Substitutions in a minibinder against a putative restriction endonuclease domain protein

The target was a putative restriction endonuclease domain-containing protein from Verrucomicrobiota. Its binding site consisted of a largely hydrophobic strand flanked by helices and loops bearing several acidic residues.

Target sequence: MNALHDLPIIKNQTAFNLARWAELCADPLWTDIEGKIETDRYGQIIMNPPADPAHGGQQADLTLLLSKFAPIGKIIVECPISTSEGVKVPDLVWASKKRFAGIGGKAALTAAPEICIEVLSPSNTRNEIEAKRRLYFAAGASEVWLCERDGHVRFFLKTSPSRAARKSLLCPEMPGKILG

Starting minibinder, 67 residues: SVRAYIYIDRRRRVRNASVESDSDDKDALRAILEIFERILAALSGSDPSDTDALREAIRELRRRLRR

Computed backbone of the complex, before any changes:
């Protein structure tokens, strides 16, 4: 948004986010963009450069590990979720069937799945990733995982959201390092 | 980091376009420039004033890439 007098009046952030995201998903202007798009709380589009193959490889490796070690549920790649600051798209999520039944079924999830995962790229800053971690917890995540470039996976739990834990509670067999 | 911000309303007017960058990562800037150029081309046939913000962002990106 470009000026205060142009800012939308938003009474229900989740409803606004979902309507805006559905609009973007239906618009050919945006469906062919390489790279990830997200929105801010006013529906402005935020674009990131395309990810490199290392990022894609780590995302794929984590998907396979989730399928092996996560409880029965839904694994979603590039999953749009509504947050207080717009629609964010973690690289990977896991949702229990019960959680997904309550938050799914639209162009974006209405709240966060239990596990939200970011695979770091060289373009990410520490502050940026910390802000996203706080948003995912505020949106209802139980755990937020960060996969670093060297393949180390840091697990943050909602009970201690700013300090990495040694293991996931939901996926205790998940390794702390993947081939990277 | 390199991030691009754009708002195009339902009437296809570009209300905002900008690039935020903490680095001189020219590959990332070039990727954003290519995206903005494709968006501008897709908006061809619009009133020229409807794309002023996008054209200014493109000019700024080109200037940065020449450095």
């Amino acid at each position: 948004m470009n000026a205060l007098h142009d800012l939308p009046i938003i009474k229900n952030q989740t409803a606004f986010n979902l309507a805006r995201w559905a609009e973007l998903c239906a618009d050919p202007l945006w469906t062919d963009i390489e790279g990830k798009i997200e929105t801010d709380r006013y529906g402005q589009i935020i674009m990131n450069p395309p990810a490199d193959p290392a990022h894609g490889g780590q995302q794929a490796d984590l998907t396979l590990l989730l399928s092996k070690f996560a409880p029965i549920g839904k694994i979603i790649v590039e999953c749009p979720i509504s947050t207080s600051e717009g629609v964010k798209v973690p690289d990977l999520v896991w949702a229990s069937k019960k959680r997904f039944a309550g938050i799914g079924g639209k162009a974006a999830l209405t709240a966060a799945p239990e596990i939200c995962i970011e695979v770091l790229s060289p373009s990410n800053t520490r502050n940026e990733i910390e802000a996203k971690r706080r948003l995912y917890f505020a949106a209802g995540a139980s755990e937020v995982w960060l996969c670093e470039r060297d393949g180390h996976v840091r697990f943050f739990l909602k009970t201690s959201p700013s300090r990495a834990a040694r293991k996931s509670l939901l996926c205790p067999e998940m390794p702390g390092k993947i081939l990277g | 980091s390199v991030r691009a911000y754009i708002y195009i309303d339902r009437r296809r007017r570009v209300r905002n376009a900008s690039v935020e960058s903490d680095s001189d990562d020219k590959d990332a800037l070039r990727a954003i420039l290519e995206i903005f150029e494709r968006i501008l081309a897709a908006l061809s046939g619009s009133d020229p004033s409807d794309t002023d913000a996008l054209r200014e962002a493109i000019r700024e990106l080109r200037r940065r890439l020449r450095r």

The binder's first strand paired with the target backbone at I45 and M47, while its first helix covered target L29, W30, I33, M47 and P49. Each candidate was made from the best design so far, called the parent sequence, and compared with it. All structures and outcomes were computed predictions, untested by experiment.

Consider the first candidate, Y7F with A28G and I39Y. Binder Y7, in the first strand, touched target M1, G43 and Q44. In the helix, A28 met target P49, and I39 met target L29, W30 and M47. Predicted affinity was greatly lowered, and the complex could not be modelled reliably. Glycine may have weakened the helix, or tyrosine crowded the interface.

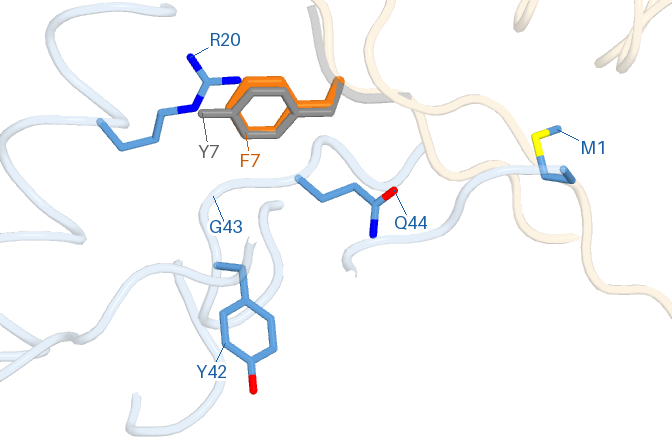
Y7F is shown with target M1, R20, G43 and Q44, with the old side chain gray, the new one orange and target residues blue. Each close-up shows one of several predicted models, with close polar atoms joined by dashes; the text follows the consensus of the predictions, so the two can differ.

The next candidate combined V2I, Y7F and D22S. Binder strand residue V2 grazed target M47 and P49, loop residue D22 grazed target T125, and Y7 lay against target M1, G43 and Q44. The predicted hold was looser. I2 and S22 remained marginal, while F7 kept target Q44 but exchanged M1 and G43 for R20, possibly a poorer fit.

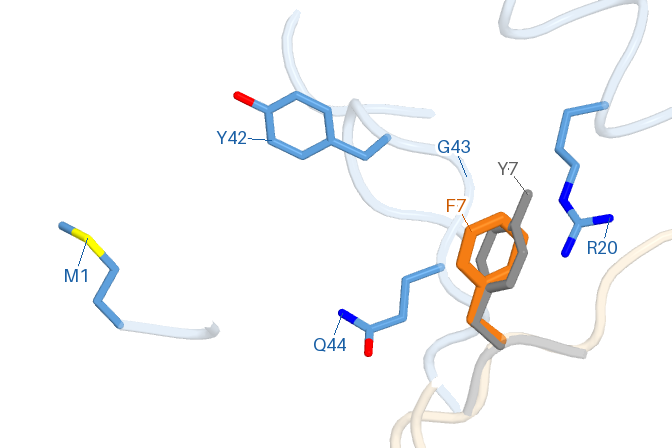
Y7F is shown with target M1, R20, Y42, G43 and Q44.

R3V, I6M and R10K came together. In the binder's strand, R3 formed a salt bridge with target E128, and I6 nestled among target W30, I45 and M47. Loop residue R10 bridged to target E23. This variant looked like a far worse binder in the prediction, with no dependable placement. Disturbing both charge pairs and the strand's hydrophobic center may have been too much.

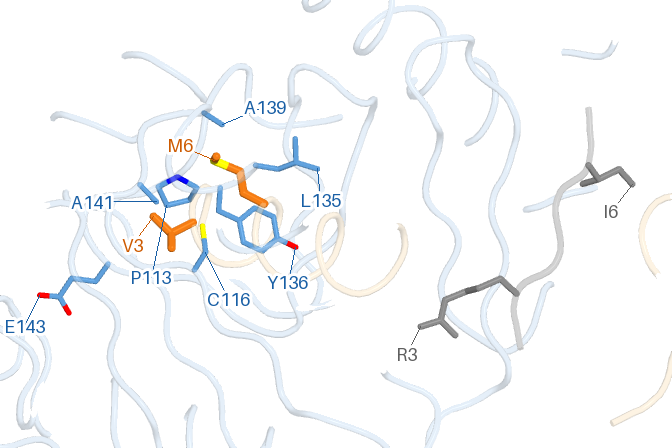
I6M and R3V are shown with the variant laid onto the earlier design's pose, alongside target P113, C116, L135, Y136 and E143.

Next came S1G, A4G and I8V. The binder's terminal S1 touched target S123, while strand residues A4 and I8 touched target M47 and W30, respectively. Here, predicted binding got much better. G1 formed a backbone hydrogen bond with target S123, G4 kept its backbone bond to target M47, and V8 still reached target W30. Smaller side chains may have let the strand settle, although no substitution could be credited alone. This became the parent sequence.

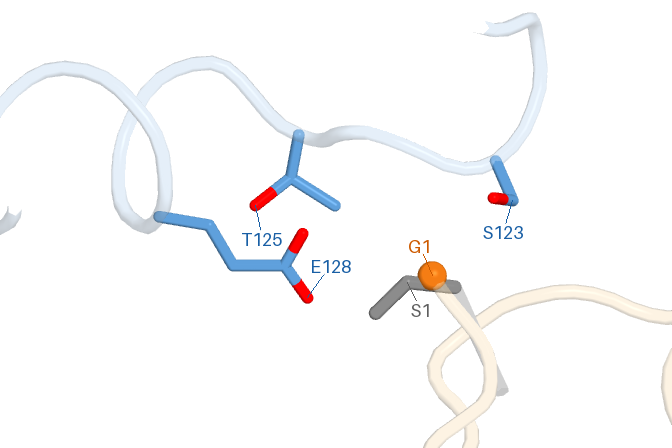
S1G is shown with target S123, T125 and E128.

I39T altered a binder helix residue that rested on target W30, I33 and M47. Following this substitution, the modelled complex showed impaired binding. T39 reached only target W30, suggesting that threonine was too short and polar for this hydrophobic patch.

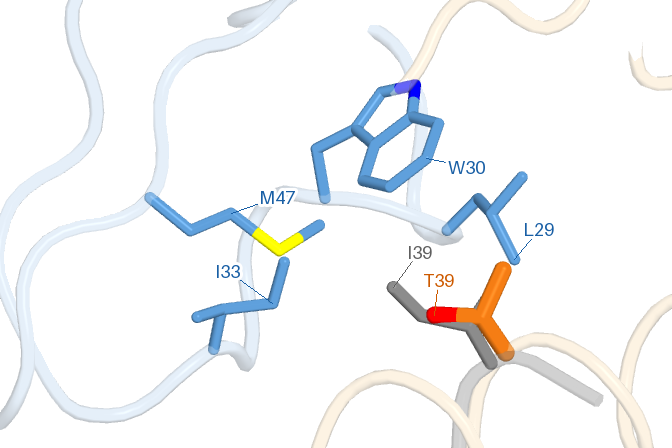
I39T is shown with target L29, W30, I33 and M47.

Consider Y7F with R12Y and N16L. Binder Y7 touched target G43 and Q44, loop residue R12 bridged to target D27 and touched L29, and second-strand N16 hydrogen-bonded to target Q44. Predicted affinity was sharply lowered. F7 kept the same neighbors, but Y12 replaced the salt bridge with a hydrogen bond, and L16 offered only packing. Weaker polar pairing was a plausible cause.

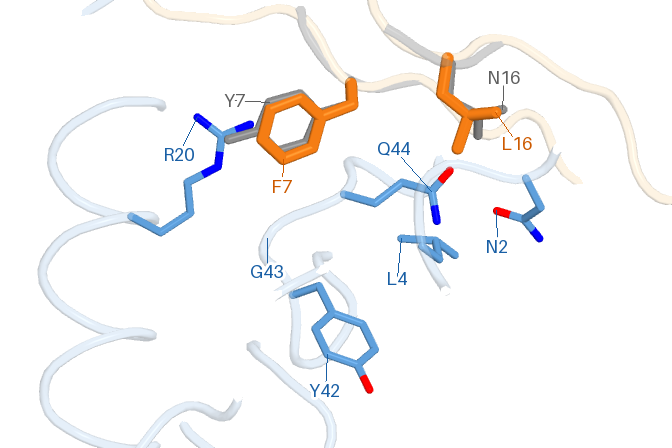
Y7F and N16L are shown with target N2, L4, G43 and Q44.

Another candidate carried R12G, D22Q and L43F. Binder R12 engaged target D27 and L29, D22 sat near the similarly charged target E128, and helix residue L43 brushed target L29. The computed hold was much looser. Q22 touched target T125, but G12 and F43 made no lasting contact, and binder I39 shifted from target M47 to L29. Losing the salt bridge probably helped outweigh any relief of repulsion.

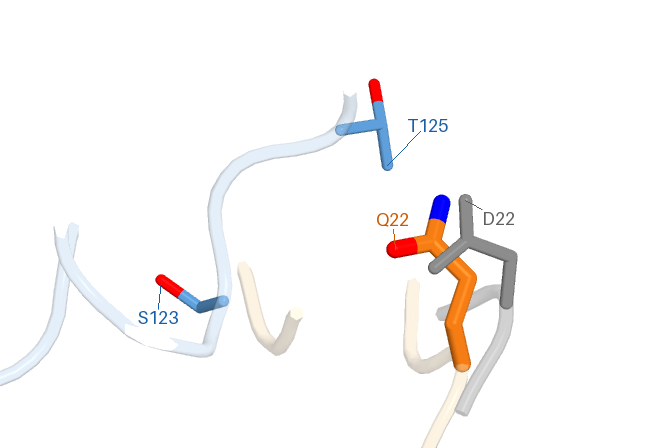
D22Q is shown with target S123 and T125.

Y7I alone replaced the binder ring lying against target G43 and Q44. This variant looked like a much weaker binder in the model. I7 retained only target Q44. Isoleucine generally suits strands, but a flat ring probably covered the exposed backbone at target G43 better.

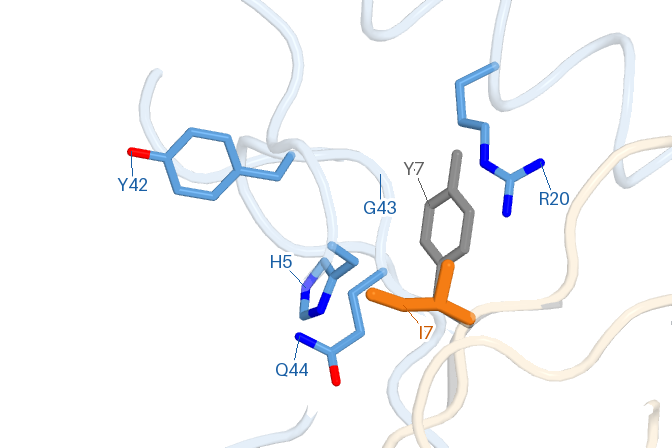
Y7I is shown with target H5, R20, Y42, G43 and Q44.

I32V shortened a binder helix residue that contacted target M47 and P49. With this substitution, predicted binding got much worse. V32 merely skimmed target P49, and a salt bridge gained between binder R3 and target E128 did not compensate. Isoleucine's extra carbon apparently supplied essential reach.

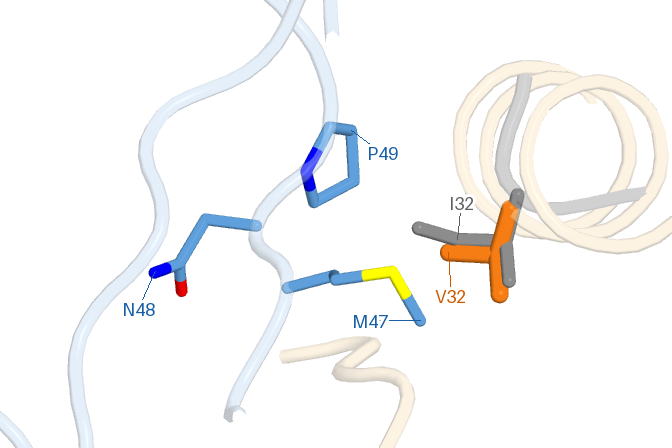
I32V is shown with target M47, N48 and P49.

V2H, R12V and I32Y were then combined. Binder V2 lightly touched target M47 and P49, I32 sat against that same pair, and R12 engaged target D27 and L29. Following these substitutions, predicted binding was severely impaired. No trustworthy arrangement emerged, so crowding by tyrosine and loss of the arginine's charge remained only possible explanations.

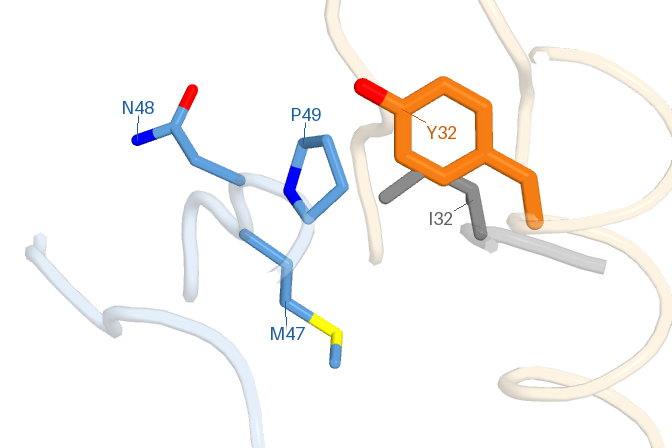
I32Y is shown with target M47, N48 and P49.

Consider I35N, at a binder helix position touching target I33 and M47. Relative to the parent sequence, predicted affinity was raised. N35 kept both contacts and hydrogen-bonded to the backbone of target E34, suggesting that an amide suited the edge of the hydrophobic patch. Elsewhere, binder R3, V8 and R38 gained contacts with target E128, L29 and D32, respectively, while I39 left target M47. This candidate became the parent sequence.

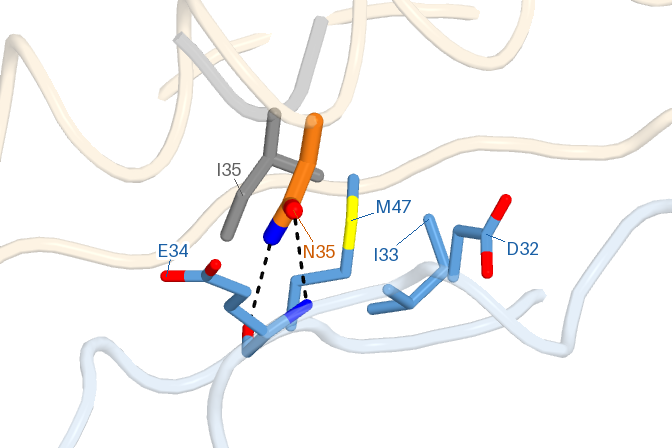
I35N is shown with target D32, I33, E34 and M47.

The next change comprised A31S, A42K and D50E. In the binder's first helix, A31 grazed target P49 and P50, and A42 grazed target L29. Second-helix D50 had no regular target partner. The predicted hold was neither tighter nor looser, so the parent sequence stayed. K42 bridged to target D32, hydrogen-bonded to target P28 and T31, and leaned on target L29, while S31 and E50 added nothing. The cost of desolvating and ordering a lysine may have cancelled its new contacts.

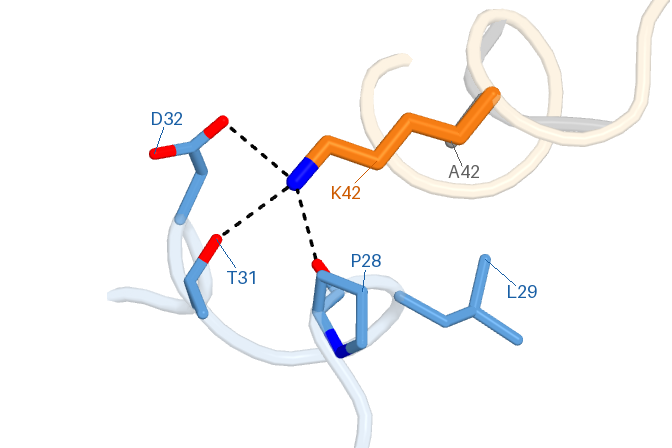
A42K is shown with target P28, L29, T31 and D32.

R10I, A28I and I39T followed. Binder R10 bridged to target E23, A28 touched target P49, and I39 touched target W30 and I33. The modelled variant looked like a far poorer binder. It docked differently, with I10 on target L29 and W30, I28 on target L4, and T39 on target F16. The lost charge pair and altered helix face probably disfavored the original arrangement.

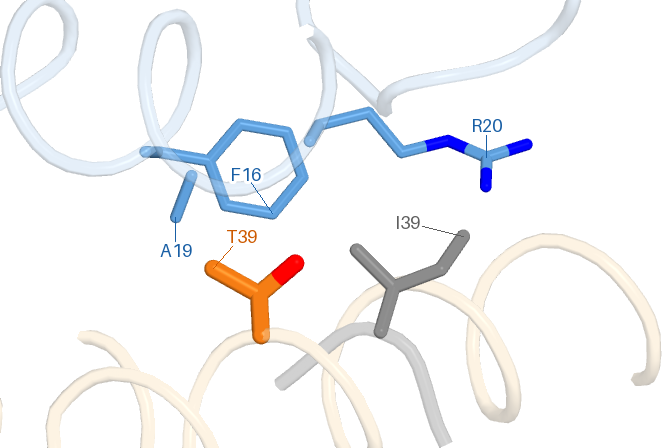
I39T is shown with the old binder laid onto the new pose, alongside target F16, A19 and R20.

G1Y enlarged the binder's terminal residue, whose backbone bonded to target S123. In this case, predicted binding stayed where it was, and the substitution was not kept. Y1 lay against target T125 and E128, but the backbone bond disappeared and binder I32 lost target P49. Gains and losses seemingly balanced.

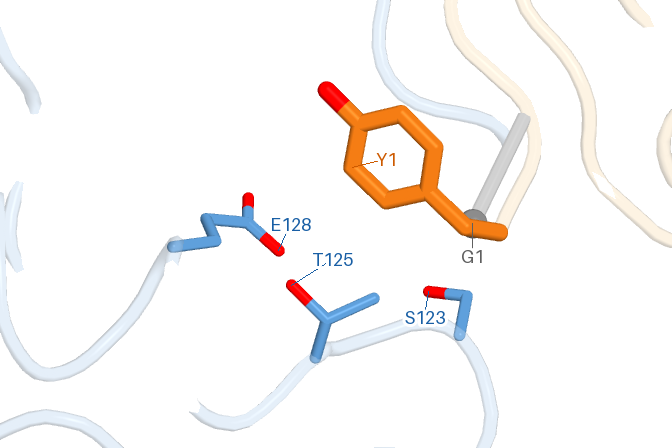
G1Y is shown with target S123, T125 and E128.

V8Y, R10K and R12I altered the end of the binder's first strand and the adjoining loop. V8 touched target L29 and W30, while R10 and R12 bridged to target E23 and D27. Following these substitutions, the complex showed greatly impaired predicted binding. Y8 kept target W30 and gained a hydrogen bond with target R20, but both salt bridges vanished, as did the bond from binder N16 to target Q44. Those polar losses likely dominated.

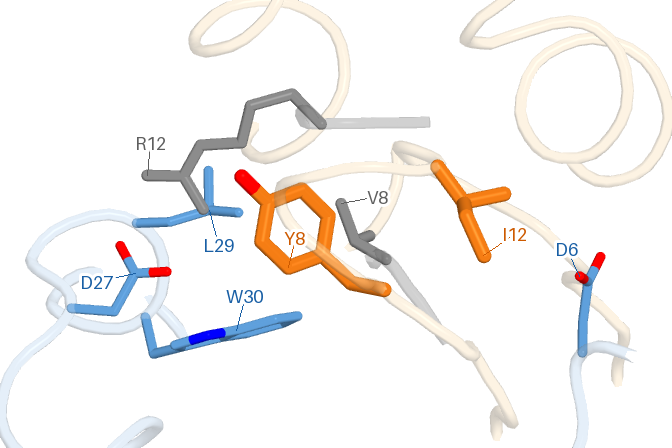
V8Y and R12I are shown with target D6, D27, L29 and W30.

The best design overall carried S1G, A4G, I8V and I35N. It was predicted to bind far better than the start, with a confidently modelled interface.

Final sequence: GVRGYIYVDRRRRVRNASVESDSDDKDALRAILENFERILAALSGSDPSDTDALREAIRELRRRLRR

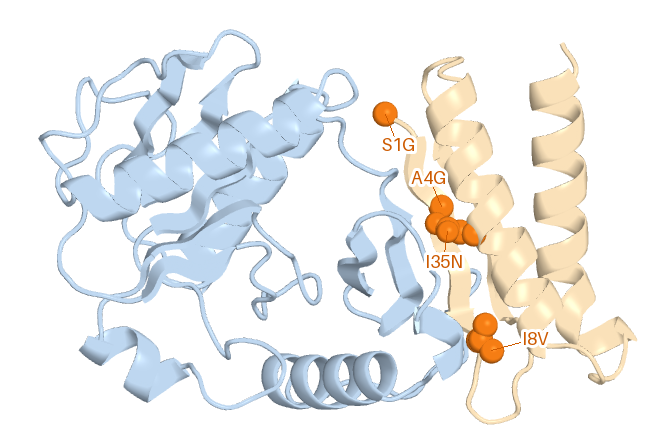
The whole final complex is shown with the target pale blue, the binder pale orange and side chains that differ from the start as orange spheres.

The predictions favored a binder strand paired with target I45 and M47, with I6 against target W30 and tyrosine at position 7 over target G43 and Q44. Small residues at binder positions 1, 4 and 8 were favored as a group. In the helix, binder positions 32 and 39 called for isoleucine's hydrophobic reach, while position 35 benefited from an amide able to bond to the target backbone. Around this core, the best design kept binder R3, R10 and R12 opposite target E128, E23 and D27, and binder N16 opposite target Q44, although none of these was varied alone. The predictions argued against shortening binder I32 or I39, removing the Y7 ring, or making combined substitutions that gave up those salt bridges.